Side-chain changes in a helical minibinder against a CDI immunity protein domain

The surface covered by the binder ran from the N-terminal loop of the target, across a helical face, to neighbouring strands and loops. The target was a CDI immunity protein domain-containing protein from Pseudomonadota, and the sequence used may represent one domain of it. All structures and outcomes below are predictions from a model, and none was checked by experiment.

Target sequence: MKNNIFLNLNKKSINNNHFVISIFFETIYQFETKDTLLECFKNITTTGHFGVIGAQYEKIDATRWIGDYEEVNGFEYIDKAPSIYFSVGDDFNPEELIIPINLAYHYFNIAISDFLIAHPEYQKKCKEIQKTYSQTNCSLHET

Starting binder sequence: MARLSSGELRYLLFLIFFAFVRAAQEYIEENADRLSDDEALETYNTARDLAQEVMERVEEEAAQ

In silico complex, binder last:
Amino acid sequence: MKNNIFLNLNKKSINNNHFVISIFFETIYQFETKDTLLECFKNITTTGHFGVIGAQYEKIDATRWIGDYEEVNGFEYIDKAPSIYFSVGDDFNPEELIIPINLAYHYFNIAISDFLIAHPEYQKKCKEIQKTYSQTNCSLHET
Amino acid sequence: MARLSSGELRYLLFLIFFAFVRAAQEYIEENADRLSDDEALETYNTARDLAQEVMERVEEEAAQ
């Protein structure tokens, strides 16, 4: 529960000033089970939402009232591309981020690869999940 | 007089972790013009390593 496994993810996300992404994955890894983290990896291409204490994401539905997001870093992406909302920290004063969904899939692919390096016994599950990232990207390209 | 439950301890540890990494984020954002990518990453890693030290001490105190 104490080792930092997300070395490649954090290098990419911190270089992009997307600290919320690093905090999101580290919070889940530190405070939740590995099976819960696997559900987090899986849900981005299935339900499109996931949440535990201190870390959550949800895909932004085109029909949703966007006023809820107006002060969130990355709000400008909503009009440019399909996007996803991340929130970390205290429910009353969270750190929030919106990024395009394709960038989120890129981060998730790095994060699950970092996880697999640390926990090779999960290879089958991780490879099955990573496969869905490619399939979803192909669908997004067709719009 | 009440001692922390396991759930309360876990939430306290989360708040400690978050406070340290948030402080690193704020510092890096305020100093983005002066920090290389490697210096920013090192700052973040330093903060989370300090958080881990504090969390370990809190867990130790709670176990007594």
């Amino acid at each position: 529960m104490k080792n930092n496994i997300f070395l490649n993810l954090n290098k990419k996300s911190i270089n992009n000033n997307h600290f919320v992404i690093s905090i999101f994955f580290e919070t889940i890894y530190q405070f939740e089970t590995k099976d819960t983290l696997l559900e987090c990896f899986k849900n981005i291409t299935t339900t499109g939402h996931f949440g535990v204490i201190g870390a959550q994401y949800e895909k932004i539905d085109a029909t949703r009232w966007i006023g809820d997001y107006e002060e969130v870093n990355g709000f400008e992406y909503i009009d440019k591309a399909p996007s996803i909302y991340f929130s970390v920290g205290d429910d009353f004063n969270p750190e929030e981020l919106i990024i395009p969904i394709n960038l989120a899939y890129h981060y998730f692919n790095i994060a699950i690869s970092d996880f697999l390096i640390a926990h090779p016994e999960y290879q089958k599950k991780c490879k099955e999940i990573q496969k869905t990232y490619s399939q979803t990207n192909c669908s997004l390209h067709e719009t | 007089m009440a001692r922390l439950s396991s759930g309360e301890l876990r939430y306290l540890l989360f708040l400690i972790f978050f406070a340290f990494v948030r402080a690193a984020q704020e510092y890096i954002e305020e100093n983005a013009d002066r920090l290389s990518d490697d210096e920013a990453l090192e700052t973040y890693n330093t903060a989370r390593d300090l958080a881990q030290e504090v969390m370990e001490r809190v867990e130790e105190e709670a176990a007594q």

The 64-residue binder met this surface with two helices. Each step introduced a change into the parent, meaning the best design up to that point, and was judged against it. Changes always refer to binder residues.

The first step, N45Q in helix 2, left predicted affinity about the same. Binder N45 had only grazed target N4, whereas glutamine, longer by a methylene, formed a hydrogen bond with it. Such a bond may gain little when both amides could otherwise bond to water. The starting design remained the parent.

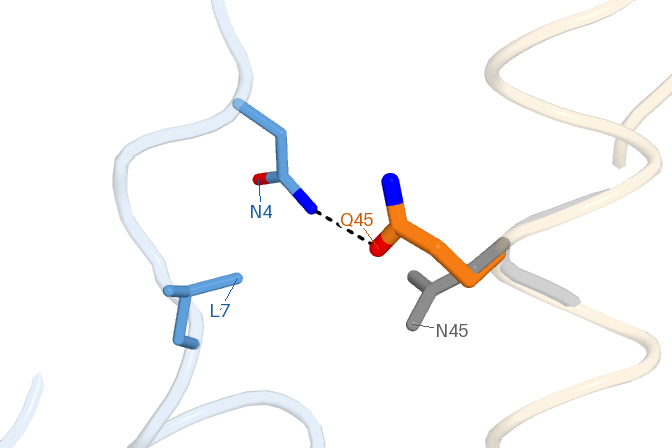
N45Q beside target N4 and L7, with the old side chain in gray, the new one in orange and target residues in blue. These views use one predicted model apiece and draw its polar contacts as dashes; the text goes by what most predictions agree on, which may be fewer bonds.

L13F, in helix 1, underperformed in silico and was dropped. Leucine had rested against target F31, and phenylalanine reached M1 and Q30 as well. Binder R10, F17 and Y44 picked up contacts elsewhere, but binder F14 and F17 both lost target F31, and binder Y11 lost target I53. The larger ring may have disturbed the way its neighbours fitted around F31.

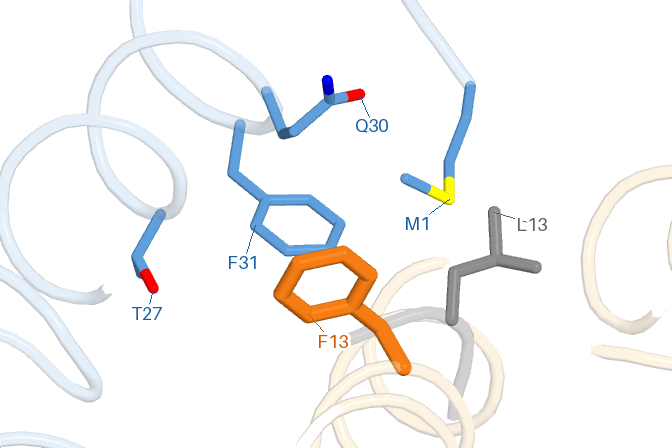
L13F with target M1, T27, Q30 and F31.

With L41Q, in helix 2, the modelled interface deteriorated. Leucine had lain against target N10, K11 and I14. Glutamine kept N10 and K11 and added a hydrogen bond to the K11 backbone, but lost I14. The polar bond apparently did not repay the loss of nonpolar contact, and leucine was retained.

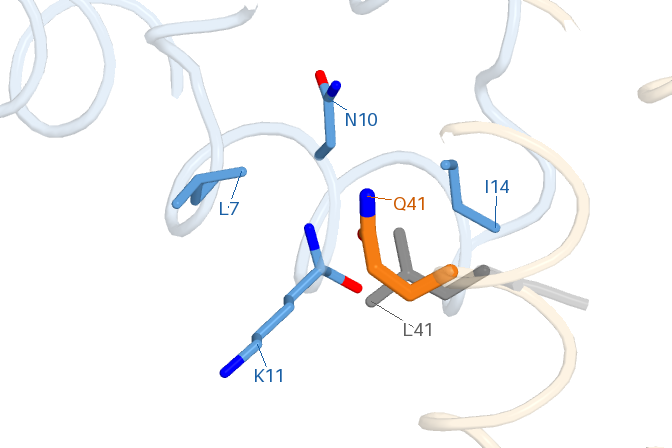
L41Q with target L7, N10, K11 and I14.

L41F was predicted to be damaging too. The ring touched target L7, N10 and K11 but, like glutamine, gave up I14. Hydrophobicity alone therefore seemed insufficient here, and the branched shape of leucine probably suited this part of the target helix better. The parent was unchanged.

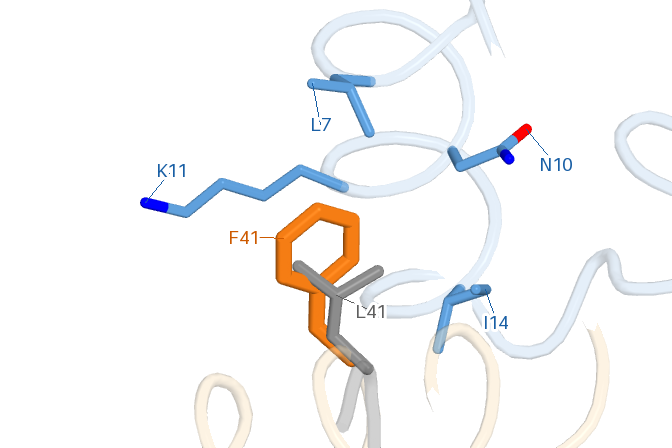
L41F with target L7, N10, K11 and I14.

E29D, in helix 1, was predicted to be tolerated. Glutamate had leaned on the ring of target F19, which the shorter aspartate scarcely reached. That contact seemed to contribute little, perhaps because binder Q25 and I28 also covered F19. With no gain, the change was not carried forward.

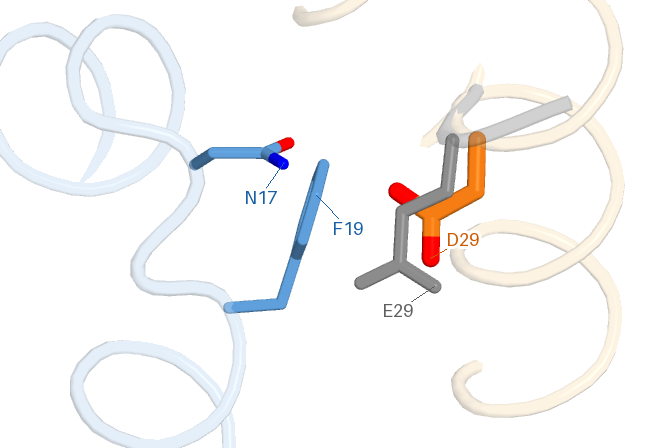
E29D near target N17 and F19.

After F14Y, in helix 1, the design was about as likely to bind, by the model, as the parent. Tyrosine preserved the contacts of phenylalanine with target T27, F31, G54 and G89, and added hydrogen bonds to the backbone of G54 and G89. The cost of taking a hydroxyl out of water may have cancelled their benefit. Phenylalanine stayed.

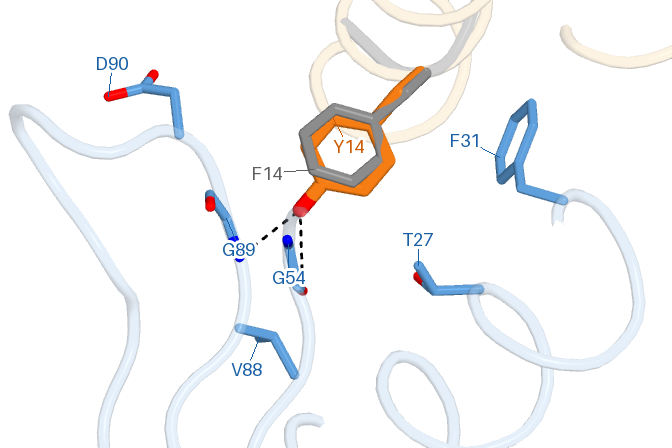
F14Y among target T27, F31, G54, V88, G89 and D90.

Predicted affinity held roughly steady with F17L, also in helix 1. Leucine contacted target E26 and F31, as phenylalanine had, although binder Y44 lost its hydrogen bond and packing with E26, and binder M55 lost F31. An aromatic ring thus appeared dispensable at position 17, and those neighbouring contacts did not seem decisive. The change was not adopted.

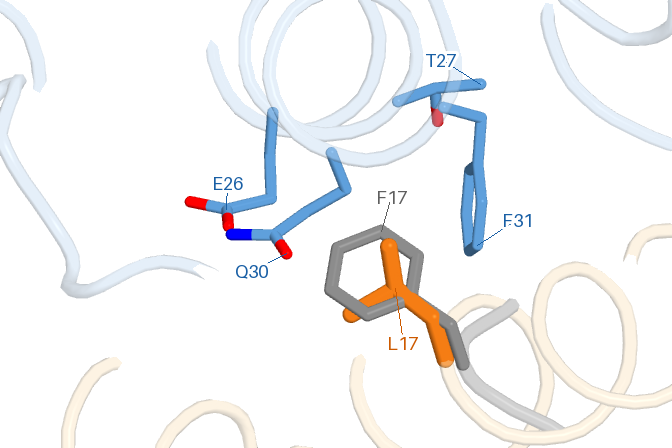
F17L with target E26, T27, Q30 and F31.

A40G, in helix 2, made no appreciable difference in silico. Alanine and glycine were both only marginally in contact with target I14, so removing the methyl group took little from the interface. Glycine generally destabilizes helices, but no penalty was evident here. The parent kept its alanine.

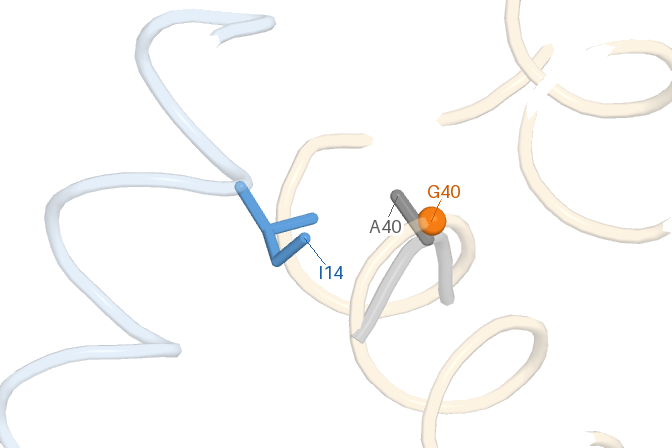
A40G near target I14.

The modelled interface neither improved nor deteriorated with D37E, in helix 2. Aspartate had sat against target N15, and the longer glutamate maintained that contact while adding a hydrogen bond. As at position 45, an extra bond to a target asparagine brought no evident benefit, and the change was set aside.

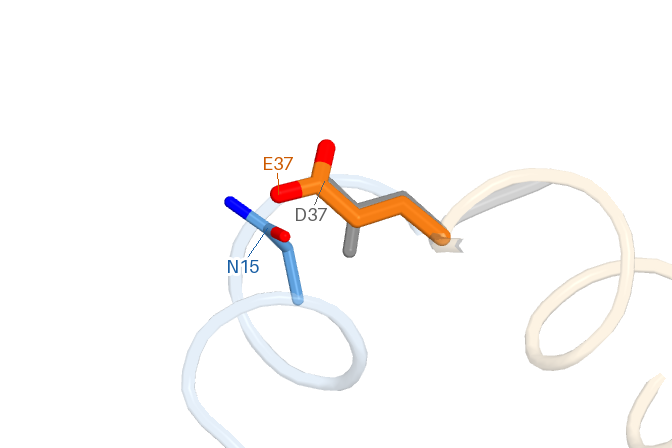
D37E beside target N15.

V21L, in helix 1, outperformed the parent in silico. Valine and leucine both contacted target I23, so the gain was not explained by any new partner. Leucine is larger and may have filled the space against this nonpolar side chain more completely. It also favors helices more than the β-branched valine does. The V21L design became the parent.

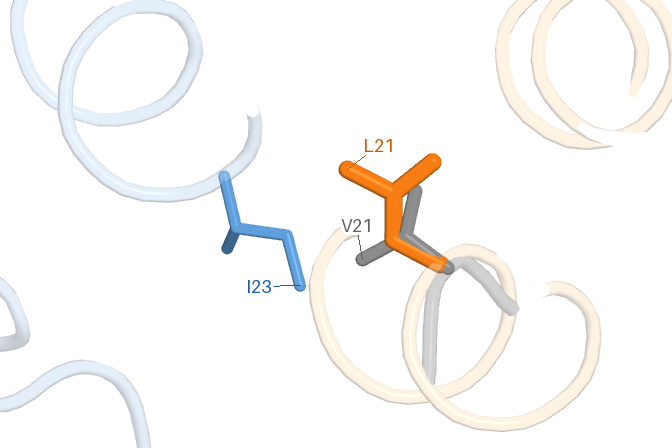
V21L against target I23.

E59D, near the end of helix 2, had a neutral predicted effect. Glutamate had just brushed target M1, and aspartate made no persistent contact with the target at all. The position appeared to lie at the fringe of the site, where shortening a side chain mattered little. The change was not kept.

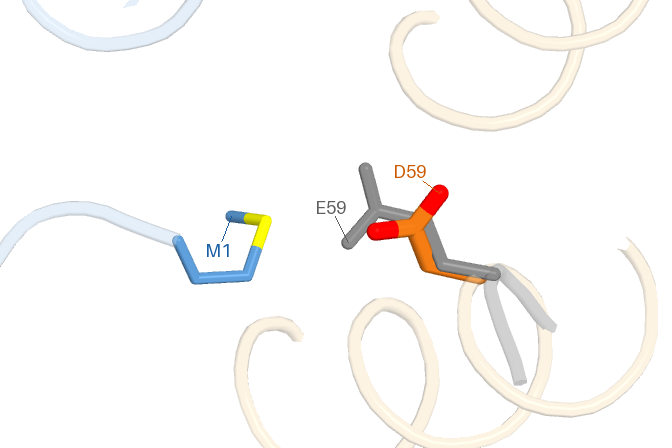
E59D near target M1.

E56M, a helical turn away, was likewise predicted to be tolerated. In this parent, glutamate lay against target M1. Methionine, although nonpolar, made only a glancing contact there, while binder Q52 gained a hydrogen bond to target Q30. A terminal residue such as M1 is often mobile and may offer little firm surface. The V21L design remained the parent.

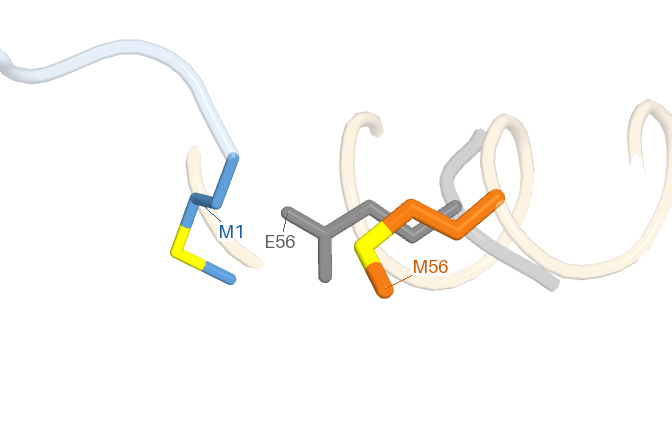
E56M near target M1.

Predicted affinity fell sharply with L13Y, in helix 1. Like phenylalanine before it, tyrosine extended beyond target F31 to M1 and Q30, and binder F14 and F17 again lost F31. This time binder R10 also lost its hydrogen bond to the F31 backbone. New contacts from binder F17 to target M1 and from binder Y44 to target F19 did not compensate. Both aromatic replacements thus seemed to crowd the group around F31, and the hydroxyl may have added to the strain. Leucine was retained.

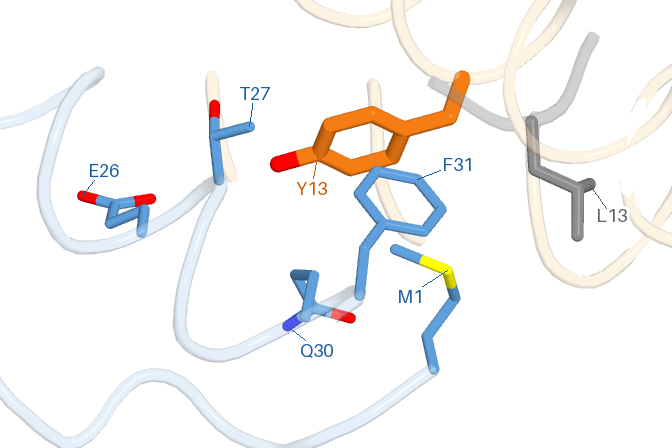
L13Y with target M1, E26, T27, Q30 and F31.

F14W, at the next position, performed about as well as the parent in silico. Tryptophan kept target F31, G54 and G89 but lost T27, and binder F18 lost its contact with target E95. Position 14 had now accommodated phenylalanine, tyrosine and tryptophan, possibly because the target glycines, lacking side chains, left room for different rings. The change was not carried forward.

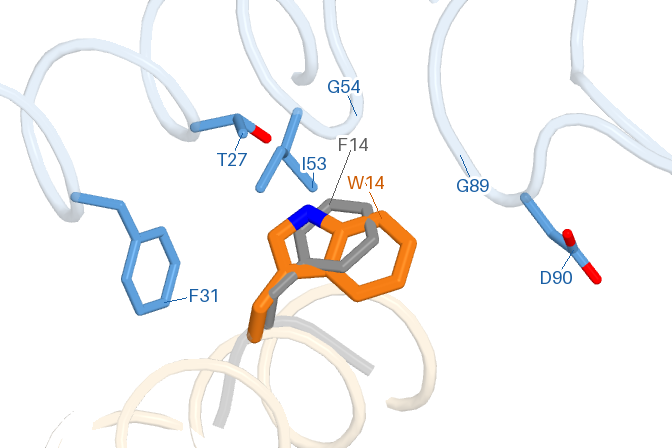
F14W among target T27, F31, I53, G54, G89 and D90.

Y44W, in helix 2, was predicted to be advantageous. Tyrosine had contacted target I14, S22 and E26, with a hydrogen bond to E26. Tryptophan gave up E26, kept I14 and S22, and spread onto F19 and I23. Binder Q52 also gained a hydrogen bond to target Q30. The broad indole probably covered this largely nonpolar patch well enough to outweigh the lost bond. The design carrying V21L/Y44W became the parent.

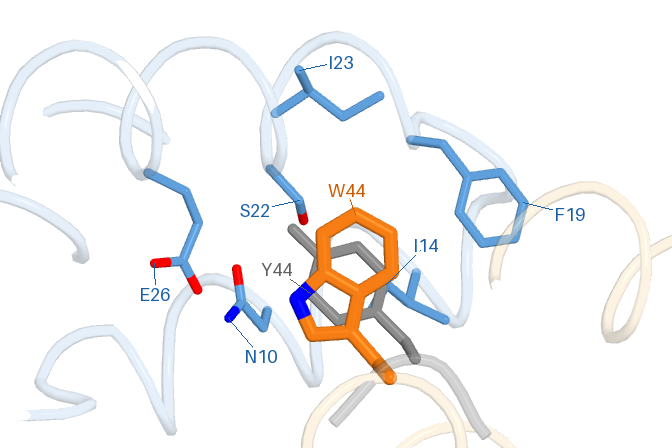
Y44W with target N10, I14, F19, S22, I23 and E26.

R48K, also in helix 2, left predicted affinity essentially unchanged. Arginine had formed a salt bridge with target E26, hydrogen bonded to the backbone of K2 and N3, and rested on N4. Lysine preserved the salt bridge and the N3 bond, lost the K2 bond, and added a bond to N4 and packing against E26. Nearby, binder W44 gained a hydrogen bond and contact with target E26, binder N45 exchanged its bond to target N4 for simple contact, and binder Q52 lost target M1. Either positive side chain seemed able to serve beside E26, and arginine stayed.

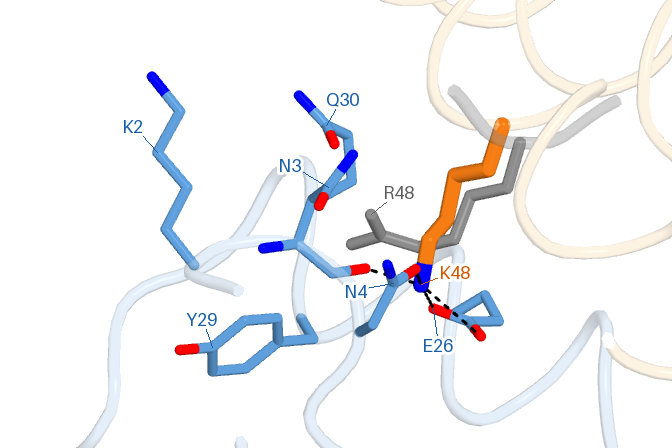
R48K with target K2, N3, N4, E26, Y29 and Q30.

The best design overall was V21L/Y44W. It outperformed the starting design in silico by a wide margin, and its interface was predicted with confidence.

Final binder sequence: MARLSSGELRYLLFLIFFAFLRAAQEYIEENADRLSDDEALETWNTARDLAQEVMERVEEEAAQ

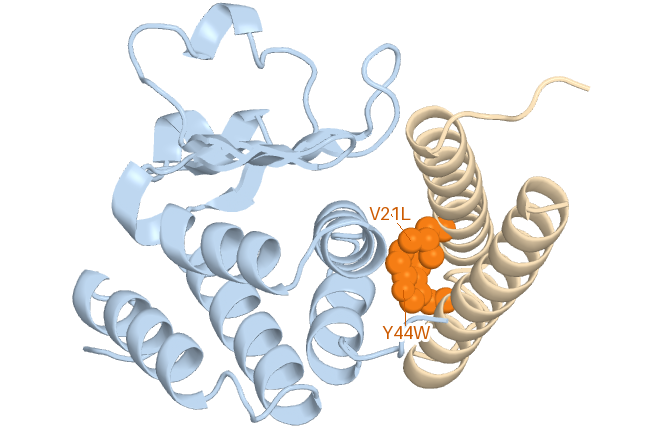
The final complex, with the target in pale blue, the binder in pale orange and the side chains that differ from the start as orange spheres.

Taken together, the predictions favored close nonpolar coverage of the patch formed by target I14, F19 and I23. Leucine did better than valine at binder position 21, and tryptophan better than tyrosine at position 44. Alongside them, position 41 preferred leucine to glutamine or phenylalanine. Contact with target I14 may explain that preference, although in the final design L41 touched only N10 and K11, while W44 covered I14.

A second cluster surrounded target F31 and included binder R10, L13, F14, F17 and M55. Here the predictions favored leucine at position 13, accepted any of the three aromatic rings tried at position 14, and allowed phenylalanine or leucine at position 17. Arginine and lysine served equally at position 48, opposite target E26. Binder F18 lay against target I23, V88 and G89, and binder R10 and R22 formed salt bridges with target E32 and E95, respectively, but these positions were never varied and their importance was not established.

The changes to avoid, by the model, were aromatic rings at position 13 and a polar or aromatic replacement at position 41. Added hydrogen bonds at positions 14, 37 and 45 brought no predicted gain, and the changes tried at 29, 40, 56 and 59 mattered little. The predictions favored larger hydrophobic side chains over the target's nonpolar helical patch, while preserving the existing fit around its F31.